The target was an exonuclease from Gammaproteobacteria.

Target sequence: MNNRGIDIIDIEASGLHFDSYPIEIAVLVNGLPHVWLIKPESSWTHWCDKAETLHGISRSKLIKQGVSASIVVDELTDVLSDTPGVIYSDADRWDEDWLSILFFTSGKQPPVKVLSIFELMSEDQKCMFITVKNDLCSNGSYQQHRALDDVKMINEAFLKSTT

Starting minibinder: QPSRRLSPREQRRLLRHLKILFDDYAREHGGSPNYPAVRRLYRLSVAAVRAGDYDAFVRHYIAMSAYIMAD

Predicted starting complex, target first:
Amino acid sequence: MNNRGIDIIDIEASGLHFDSYPIEIAVLVNGLPHVWLIKPESSWTHWCDKAETLHGISRSKLIKQGVSASIVVDELTDVLSDTPGVIYSDADRWDEDWLSILFFTSGKQPPVKVLSIFELMSEDQKCMFITVKNDLCSNGSYQQHRALDDVKMINEAFLKSTT
Amino acid sequence: QPSRRLSPREQRRLLRHLKILFDDYAREHGGSPNYPAVRRLYRLSVAAVRAGDYDAFVRHYIAMSAYIMAD
């Protein structure tokens, strides 16, 4: 219980649009990774082909293999109960917005505050974090724009930059 | 045919979305030749949202997004 590490969230969306919605969410909580593909709600109709080129997830895959938003909310709530009410992100304002969209499908508010991981780093540590992340991307260790890989990559870069 | 009106909840969500989008754009592309057009369309989008005017918001937003995507 002495060193839980940091809790991290990453969310992929249908695109960067006013009608965008979350499609994939991953969290690292108490050292354990969790990931969901999210089946679109019937009202979630936006789709950006450019975004699909980046993350590689088709809308048909989400419909066929995704987990309903209500089940994701229930399971994610259970996982997030192991946090101190805070989770970190490298795109905290967007991730907070998409998390709120997800939880609203069940009439709920997210049970955590999303904070910037950069608040935990000095300026020198931020520079190292960016360098390490770029190296991890270029060496092929992680598939970019996939939530689980992004969370693992962020965690590795953070640990290498702060320890 | 009556235009769709934005509820107060929709207005709050869209204003937050617009602010995040524009702040990111200004940070990454503040020196772009498109910056004045994007800033103007951002302000028009905000005004349309505050007026509850969905159709005006969508028009300004789509125009703004086209400039952003060109950068």

All structures and effects on binding described here were predicted by computation, not measured.

## Variant 1

After Arg13Lys + Arg16Met, the predicted affinity was far lower. In the starting design, the first lead, binder Arg13 hydrogen-bonded to the backbone of target Phe18, and Arg16 formed a salt bridge with target Asp97. Methionine cannot form that bridge, and lysine offers fewer hydrogen-bond donors. Either loss may have mattered, but the variant could not be placed reliably on the target.

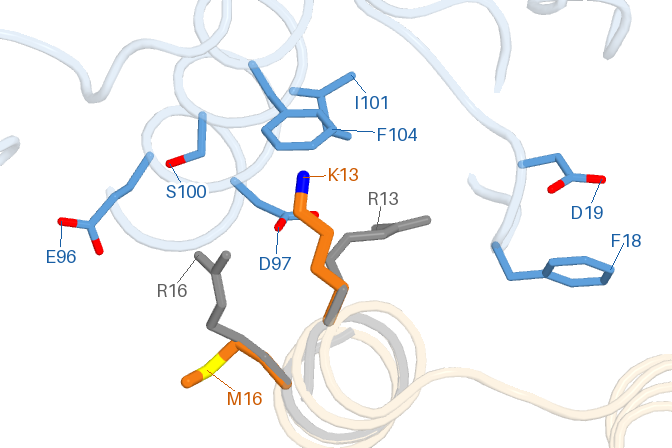
Arg13Lys + Arg16Met near target Phe18 and Asp97, with old side chains gray, new ones orange and target residues blue. Here and below, any dashes link polar atoms that lie close in one sampled model; some don't hold up in repeat predictions, and the text doesn't count them.

## Variant 2

Binding-wise, the Tyr54Asn + Phe57Asn variant was predicted to be severely impaired. On the binder's third helix, Phe57 had rested against target Phe18, which Tyr54 only grazed. No dependable complex emerged, but small, polar asparagines would probably cover that hydrophobic ring poorly.

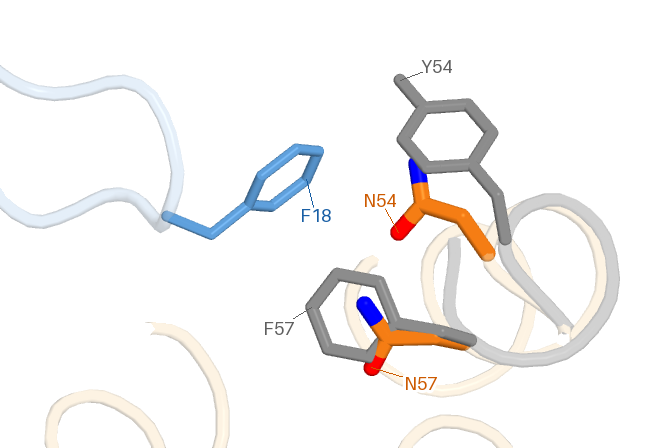
Tyr54Asn + Phe57Asn overlaid on the lead's pose beside target Phe18.

## Variant 3

The Arg9His + Arg16Leu variant showed much poorer predicted binding. In the binder's first helix, Arg9 had lain against target Phe104, while Arg16 paired with target Asp97. Histidine has less reach and leucine has no charge, so both contacts may have suffered, although the variant's position was uncertain.

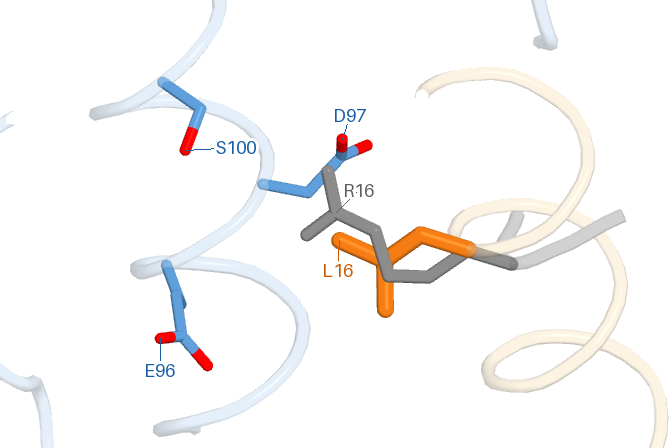
Arg16Leu near target Glu96, Asp97 and Ser100.

## Variant 4

Taken as a set, Arg9Val + Arg13Trp + Phe57Val appeared to disfavor binding strongly in the model. The original residues had met target Phe104, the Phe18 backbone and the Phe18 residue's surface, respectively. Short valines might leave gaps where a bulky tryptophan might crowd, but there was no trustworthy complex to check this against.

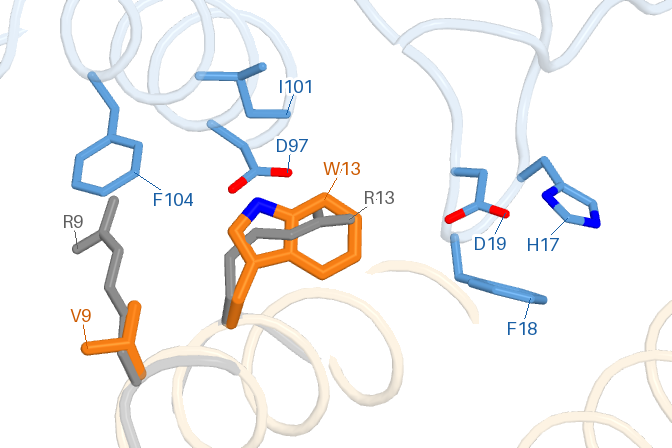
Arg9Val and Arg13Trp overlaid on the lead's pose near target Phe18, Ile101 and Phe104.

## Variant 5

With Arg13Gln + Arg16Ala + Ile20Leu in place, predicted binding fell sharply. Alanine removed the charge that had paired with target Asp97, glutamine shortened the side chain reaching target Phe18, and leucine reshaped the one lying against target Arg93 and Trp94. The binding mode was unresolved. Every replacement of binder Arg16 so far had fared badly, though always alongside other mutations.

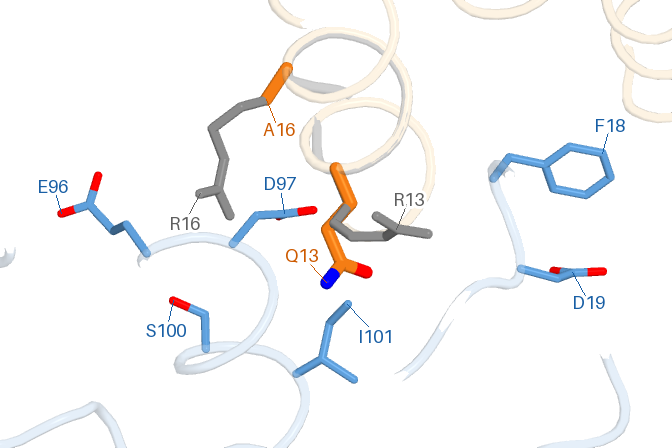
Arg13Gln and Arg16Ala overlaid on the lead's pose near target Phe18, Glu96 and Asp97.

## Variant 6

With Lys19Asp + Ile62Glu, predicted binding improved greatly, and this variant became the current lead. Binder Lys19 had held a positive charge close to target Arg93, and aspartate turned that likely repulsion into a salt bridge. Ile62 had made no lasting contact, whereas Glu62 hydrogen-bonded to target His17. Elsewhere, the binder's own His17 gained a hydrogen bond to the backbone of target Phe18, while Val58 lost its packing there. Both mutations plausibly helped by giving a polar target residue a complementary partner.

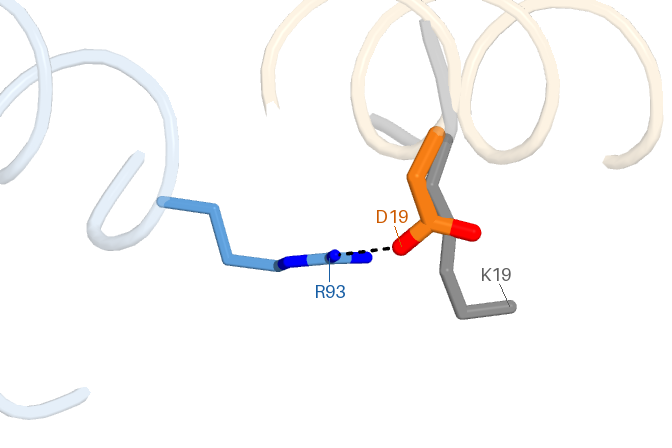
Lys19Asp beside target Arg93.

## Variant 7

After Arg9Phe + Tyr61Met, the computed affinity was far below that of the current lead. Binder Tyr61 had nestled against target His17 and Phe18 and hydrogen-bonded to the Phe18 backbone. Methionine has neither the ring nor the hydroxyl for this double role. The variant had no reliable placement, and replacing Arg9 beside target Phe104 may also have contributed.

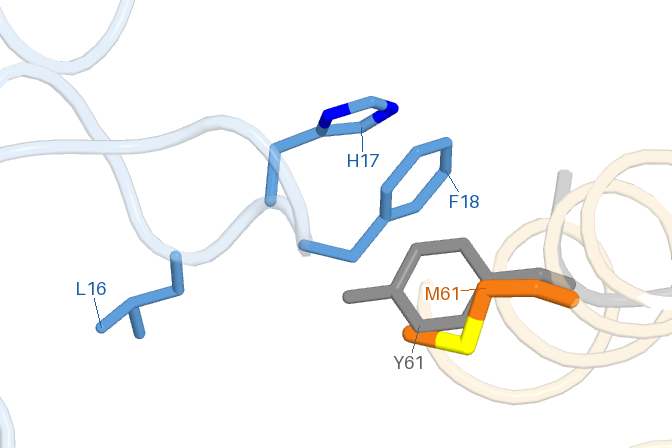
Tyr61Met near target Leu16, His17 and Phe18.

## Variant 8

In terms of binding, the Arg9Leu + Ile20Glu variant was predicted to be badly impaired. Binder Arg9 had touched target Phe104, and Ile20 had offered a nonpolar surface to target Arg93 and Trp94. Glutamate might pair with Arg93, but burying its charge beside Trp94 and near target Asp97 would probably be costly. The model settled on no clear arrangement.

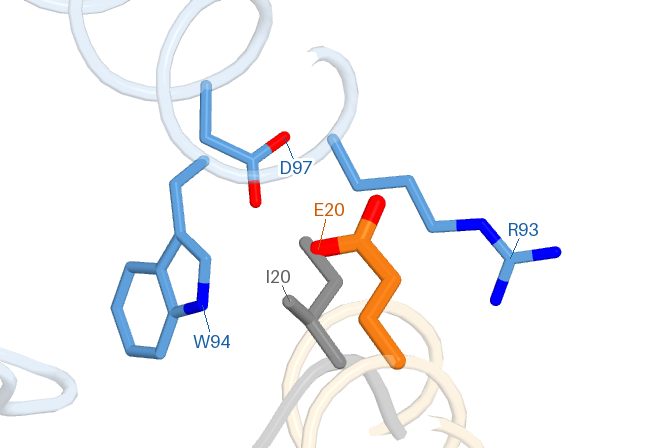
Ile20Glu near target Arg93, Trp94 and Asp97.

## Variant 9

The Arg9Glu + Ala37Ile + Ser65Tyr variant showed better predicted binding and became the current lead. Binder Ser65 had lacked a steady partner, but the larger tyrosine reached target Leu16 and His17, and Glu62 now also leaned on that histidine. Glu9 gave up the contact with target Phe104, while position 37, in the second helix, made no stable contact before or after. The added aromatic surface was the likeliest source of the gain.

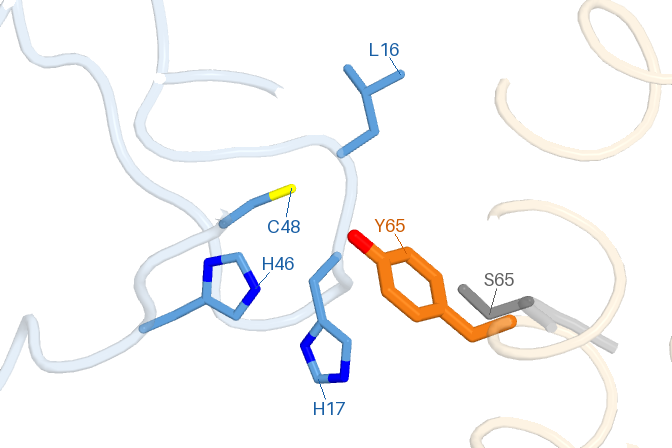
Ser65Tyr near target Leu16, His17, His46 and Cys48.

## Variant 10

Taken together, Asp19Ala + Ile20Phe + Leu21Tyr appeared to disfavor modelled binding heavily. Ala19 lost the salt bridge to target Arg93. The new rings kept their predecessors' partners, with Phe20 adding target Asp97 and Tyr21 adding packing and a backbone hydrogen bond to target Leu16. However, binder His17, Glu62 and Tyr65 each lost packing against target Leu16 or His17, and binder Arg27 approached the like-charged Arg93. The extra bulk may have shifted the fit, despite new salt bridges from binder Arg13 and Asp24.

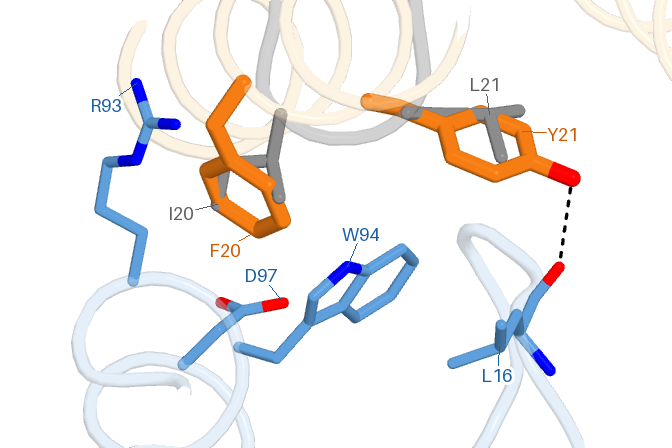
Ile20Phe and Leu21Tyr near target Leu16, Arg93, Trp94 and Asp97.

## Variant 11

With Asp23Glu + Phe57Gln in place, computed binding fell steeply. Glu23 preserved the salt bridge to target Arg93, but binder Asp19 lost its own. Gln57 scarcely reached target Phe18, and binder His17 traded its backbone hydrogen bond from target Phe18 to Leu16. Poorer cover for Phe18 and disturbed charge pairing probably outweighed the contacts gained elsewhere.

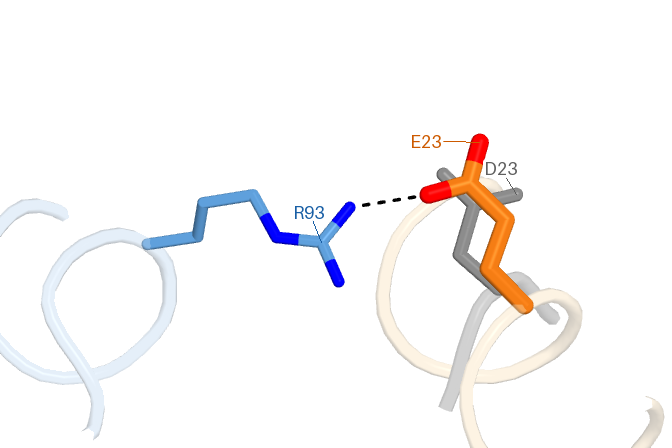
Asp23Glu beside target Arg93.

## Variant 12

With Val58Arg + Tyr61Gln, predicted binding weakened greatly. Both new side chains lay against target Phe18, but Gln61 lacked the tyrosine's backbone hydrogen bond and its contact with target His17. Binder Glu62 and Tyr65 also lost packing on that loop, suggesting that Tyr61 helped to seat its neighbours.

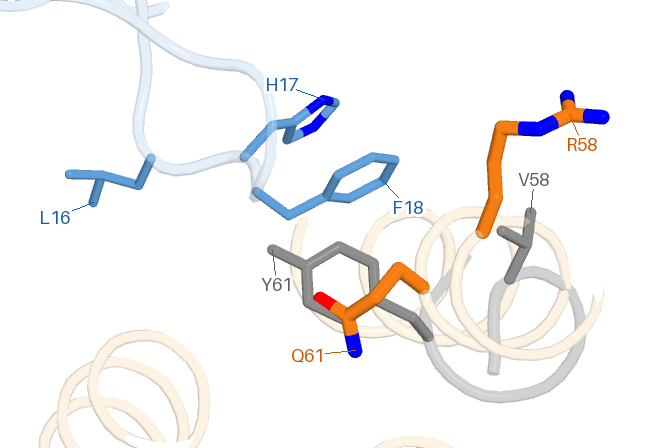
Val58Arg + Tyr61Gln near target Leu16, His17 and Phe18.

## Variant 13

After Arg13Pro + Ile20Glu + Tyr54Val, the expected affinity was much lower. Binder Arg13 and Tyr54 only brushed target Phe18 in the current lead, but proline could distort the first helix, and Glu20 again replaced a nonpolar neighbour of target Trp94 with a charge. Without a credible complex, these explanations remained tentative.

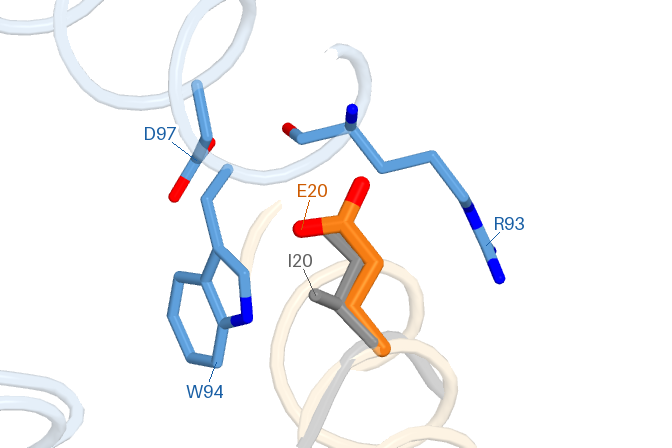
Ile20Glu overlaid on the lead's pose near target Arg93, Trp94 and Asp97.

## Variant 14

Binding-wise, the Leu21Gly + Glu62Asp variant was computed to be impaired. Glycine surrendered most of the leucine's contact with target Trp94. Asp62, one methylene shorter than glutamate, lost the hydrogen bond and close packing with target His17, and binder Tyr65 slipped off target Leu16. Both replacements seemed too short for their partners.

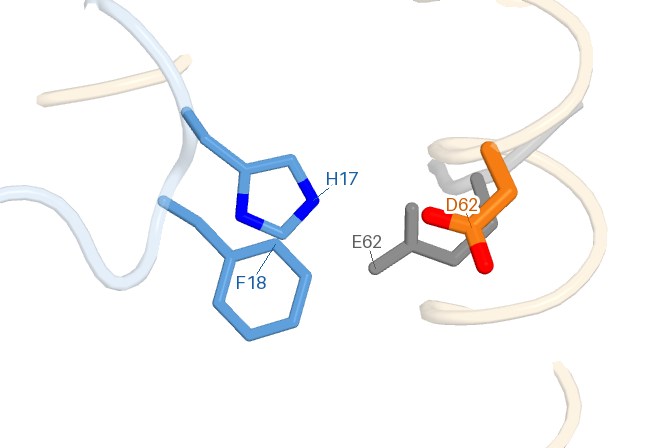
Glu62Asp near target His17 and Phe18.

## Variant 15

The Glu9Arg + Asp24Met variant showed better modelled binding and became the current lead. The restored Arg9 again lay against target Phe104. Met24 gave up the aspartate's hydrogen bond to target Trp94 but stayed against the ring and also reached target Leu16, while binder Ile20 gained contact with target Asp97. A flexible, nonpolar side chain probably suited this hydrophobic patch, though the two mutations' shares could not be separated.

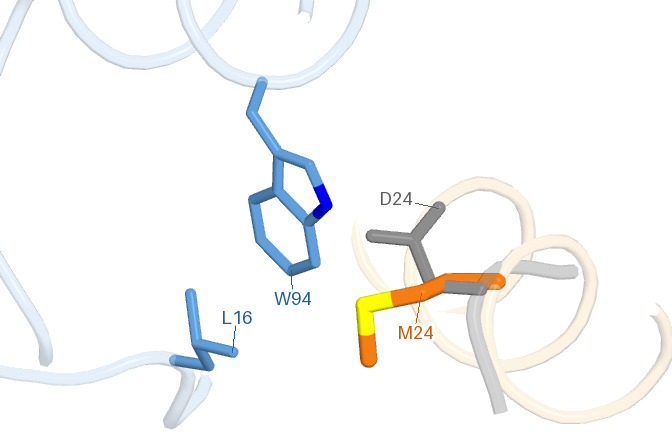
Asp24Met near target Leu16 and Trp94.

## Variant 16

As a group, Asp19Trp + Tyr54Ile + Tyr61Lys appeared strongly unfavorable to predicted binding. The mutations removed an acidic partner of target Arg93 and the tyrosine that had engaged target His17 and Phe18. These losses seemed more serious than that of the peripheral Tyr54, although the variant's orientation could not be established.

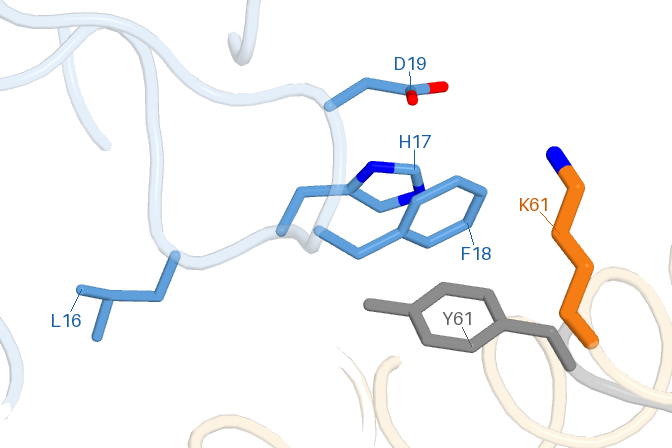
Tyr61Lys near target Leu16, His17 and Phe18.

## Variant 17

With Arg9Phe + Ile20Leu + Val58Tyr in place, predicted binding fell. Phe9 retained contact with target Phe104 and Tyr58 settled against target Phe18, but Leu20 no longer met target Asp97. Binder Asp19 also lost its salt bridge, and Glu62 and Tyr65 lost packing with target His17 and Leu16, respectively. The new aromatic contact apparently did not compensate.

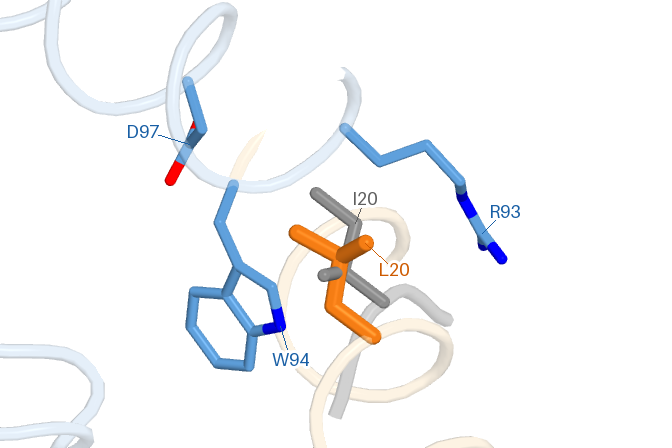
Ile20Leu near target Arg93, Trp94 and Asp97.

## Variant 18

With Arg9Lys + Glu62Asp, modelled binding weakened. Both mutations conserved charge, yet Lys9 did not hold on to target Phe104, and Asp62 only skimmed target His17, without the hydrogen bond. Side-chain length and shape therefore seemed to matter beyond charge at one or both positions.

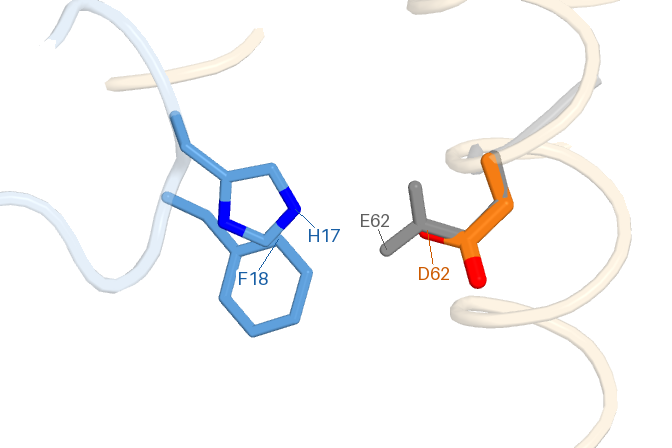
Glu62Asp beside target His17 and Phe18.

## Variant 19

After Arg9Ile + Phe57Val + Tyr65Arg, the predicted affinity was far lower. Ile9 and Val57 lost touch with target Phe104 and Phe18, respectively, and Arg65 kept target Leu16 but not His17. Binder Met24 moved from Leu16 to target Ala91 and Arg93, and Arg27 paired with target Asp92. The binder seemed to have shifted as its hold on the Phe18 loop loosened.

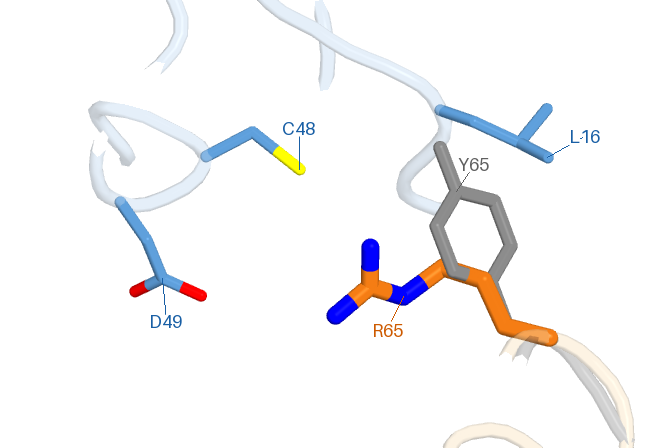
Tyr65Arg near target Leu16, Cys48 and Asp49, with the earlier binder overlaid on the new pose.

## The final design

Variant 15 ranked best overall, with predicted binding far better than the start. Its net mutations were Lys19Asp + Asp24Met + Ala37Ile + Ile62Glu + Ser65Tyr.

Final sequence: QPSRRLSPREQRRLLRHLDILFDMYAREHGGSPNYPIVRRLYRLSVAAVRAGDYDAFVRHYEAMYAYIMAD

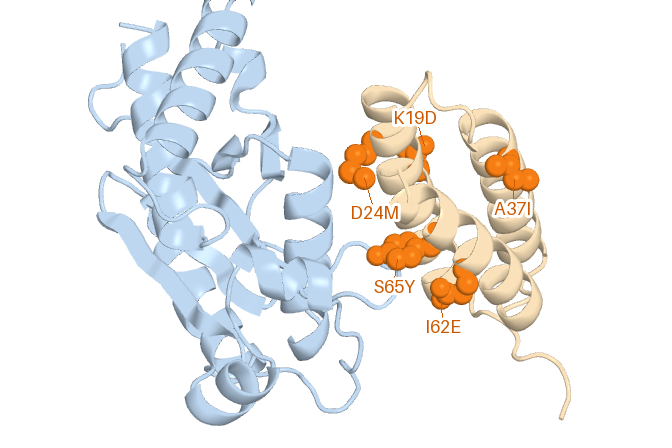
The final complex, with the target pale blue, the binder pale orange and side chains that differ from the start as orange spheres.

Because every variant combined mutations, the preferences at individual positions remained inferences. At the target's Leu16–His17–Phe18 loop, the predictions favored aromatic cover from binder Phe57, Tyr61 and Tyr65, supported by nonpolar Leu14. They also favored hydrogen bonds from binder Arg13, His17 and Tyr61 to the Phe18 backbone, and a glutamate at position 62 long enough to reach target His17.

Around target Trp94, they favored aliphatic or similarly nonpolar side chains, as in binder Ile20, Leu21 and Met24. Complementary charges bordered this patch: binder Asp19 and Asp23 faced target Arg93, and Arg16 faced target Glu96 and Asp97. Arg9 added contact with target Phe104, although one improved variant did without it.

The predictions argued against a positive charge facing target Arg93, an acid at binder position 20, bulky rings at 20 and 21 together, removal of Arg16, shortening of Glu62, and nonaromatic replacements at 57, 61 or 65.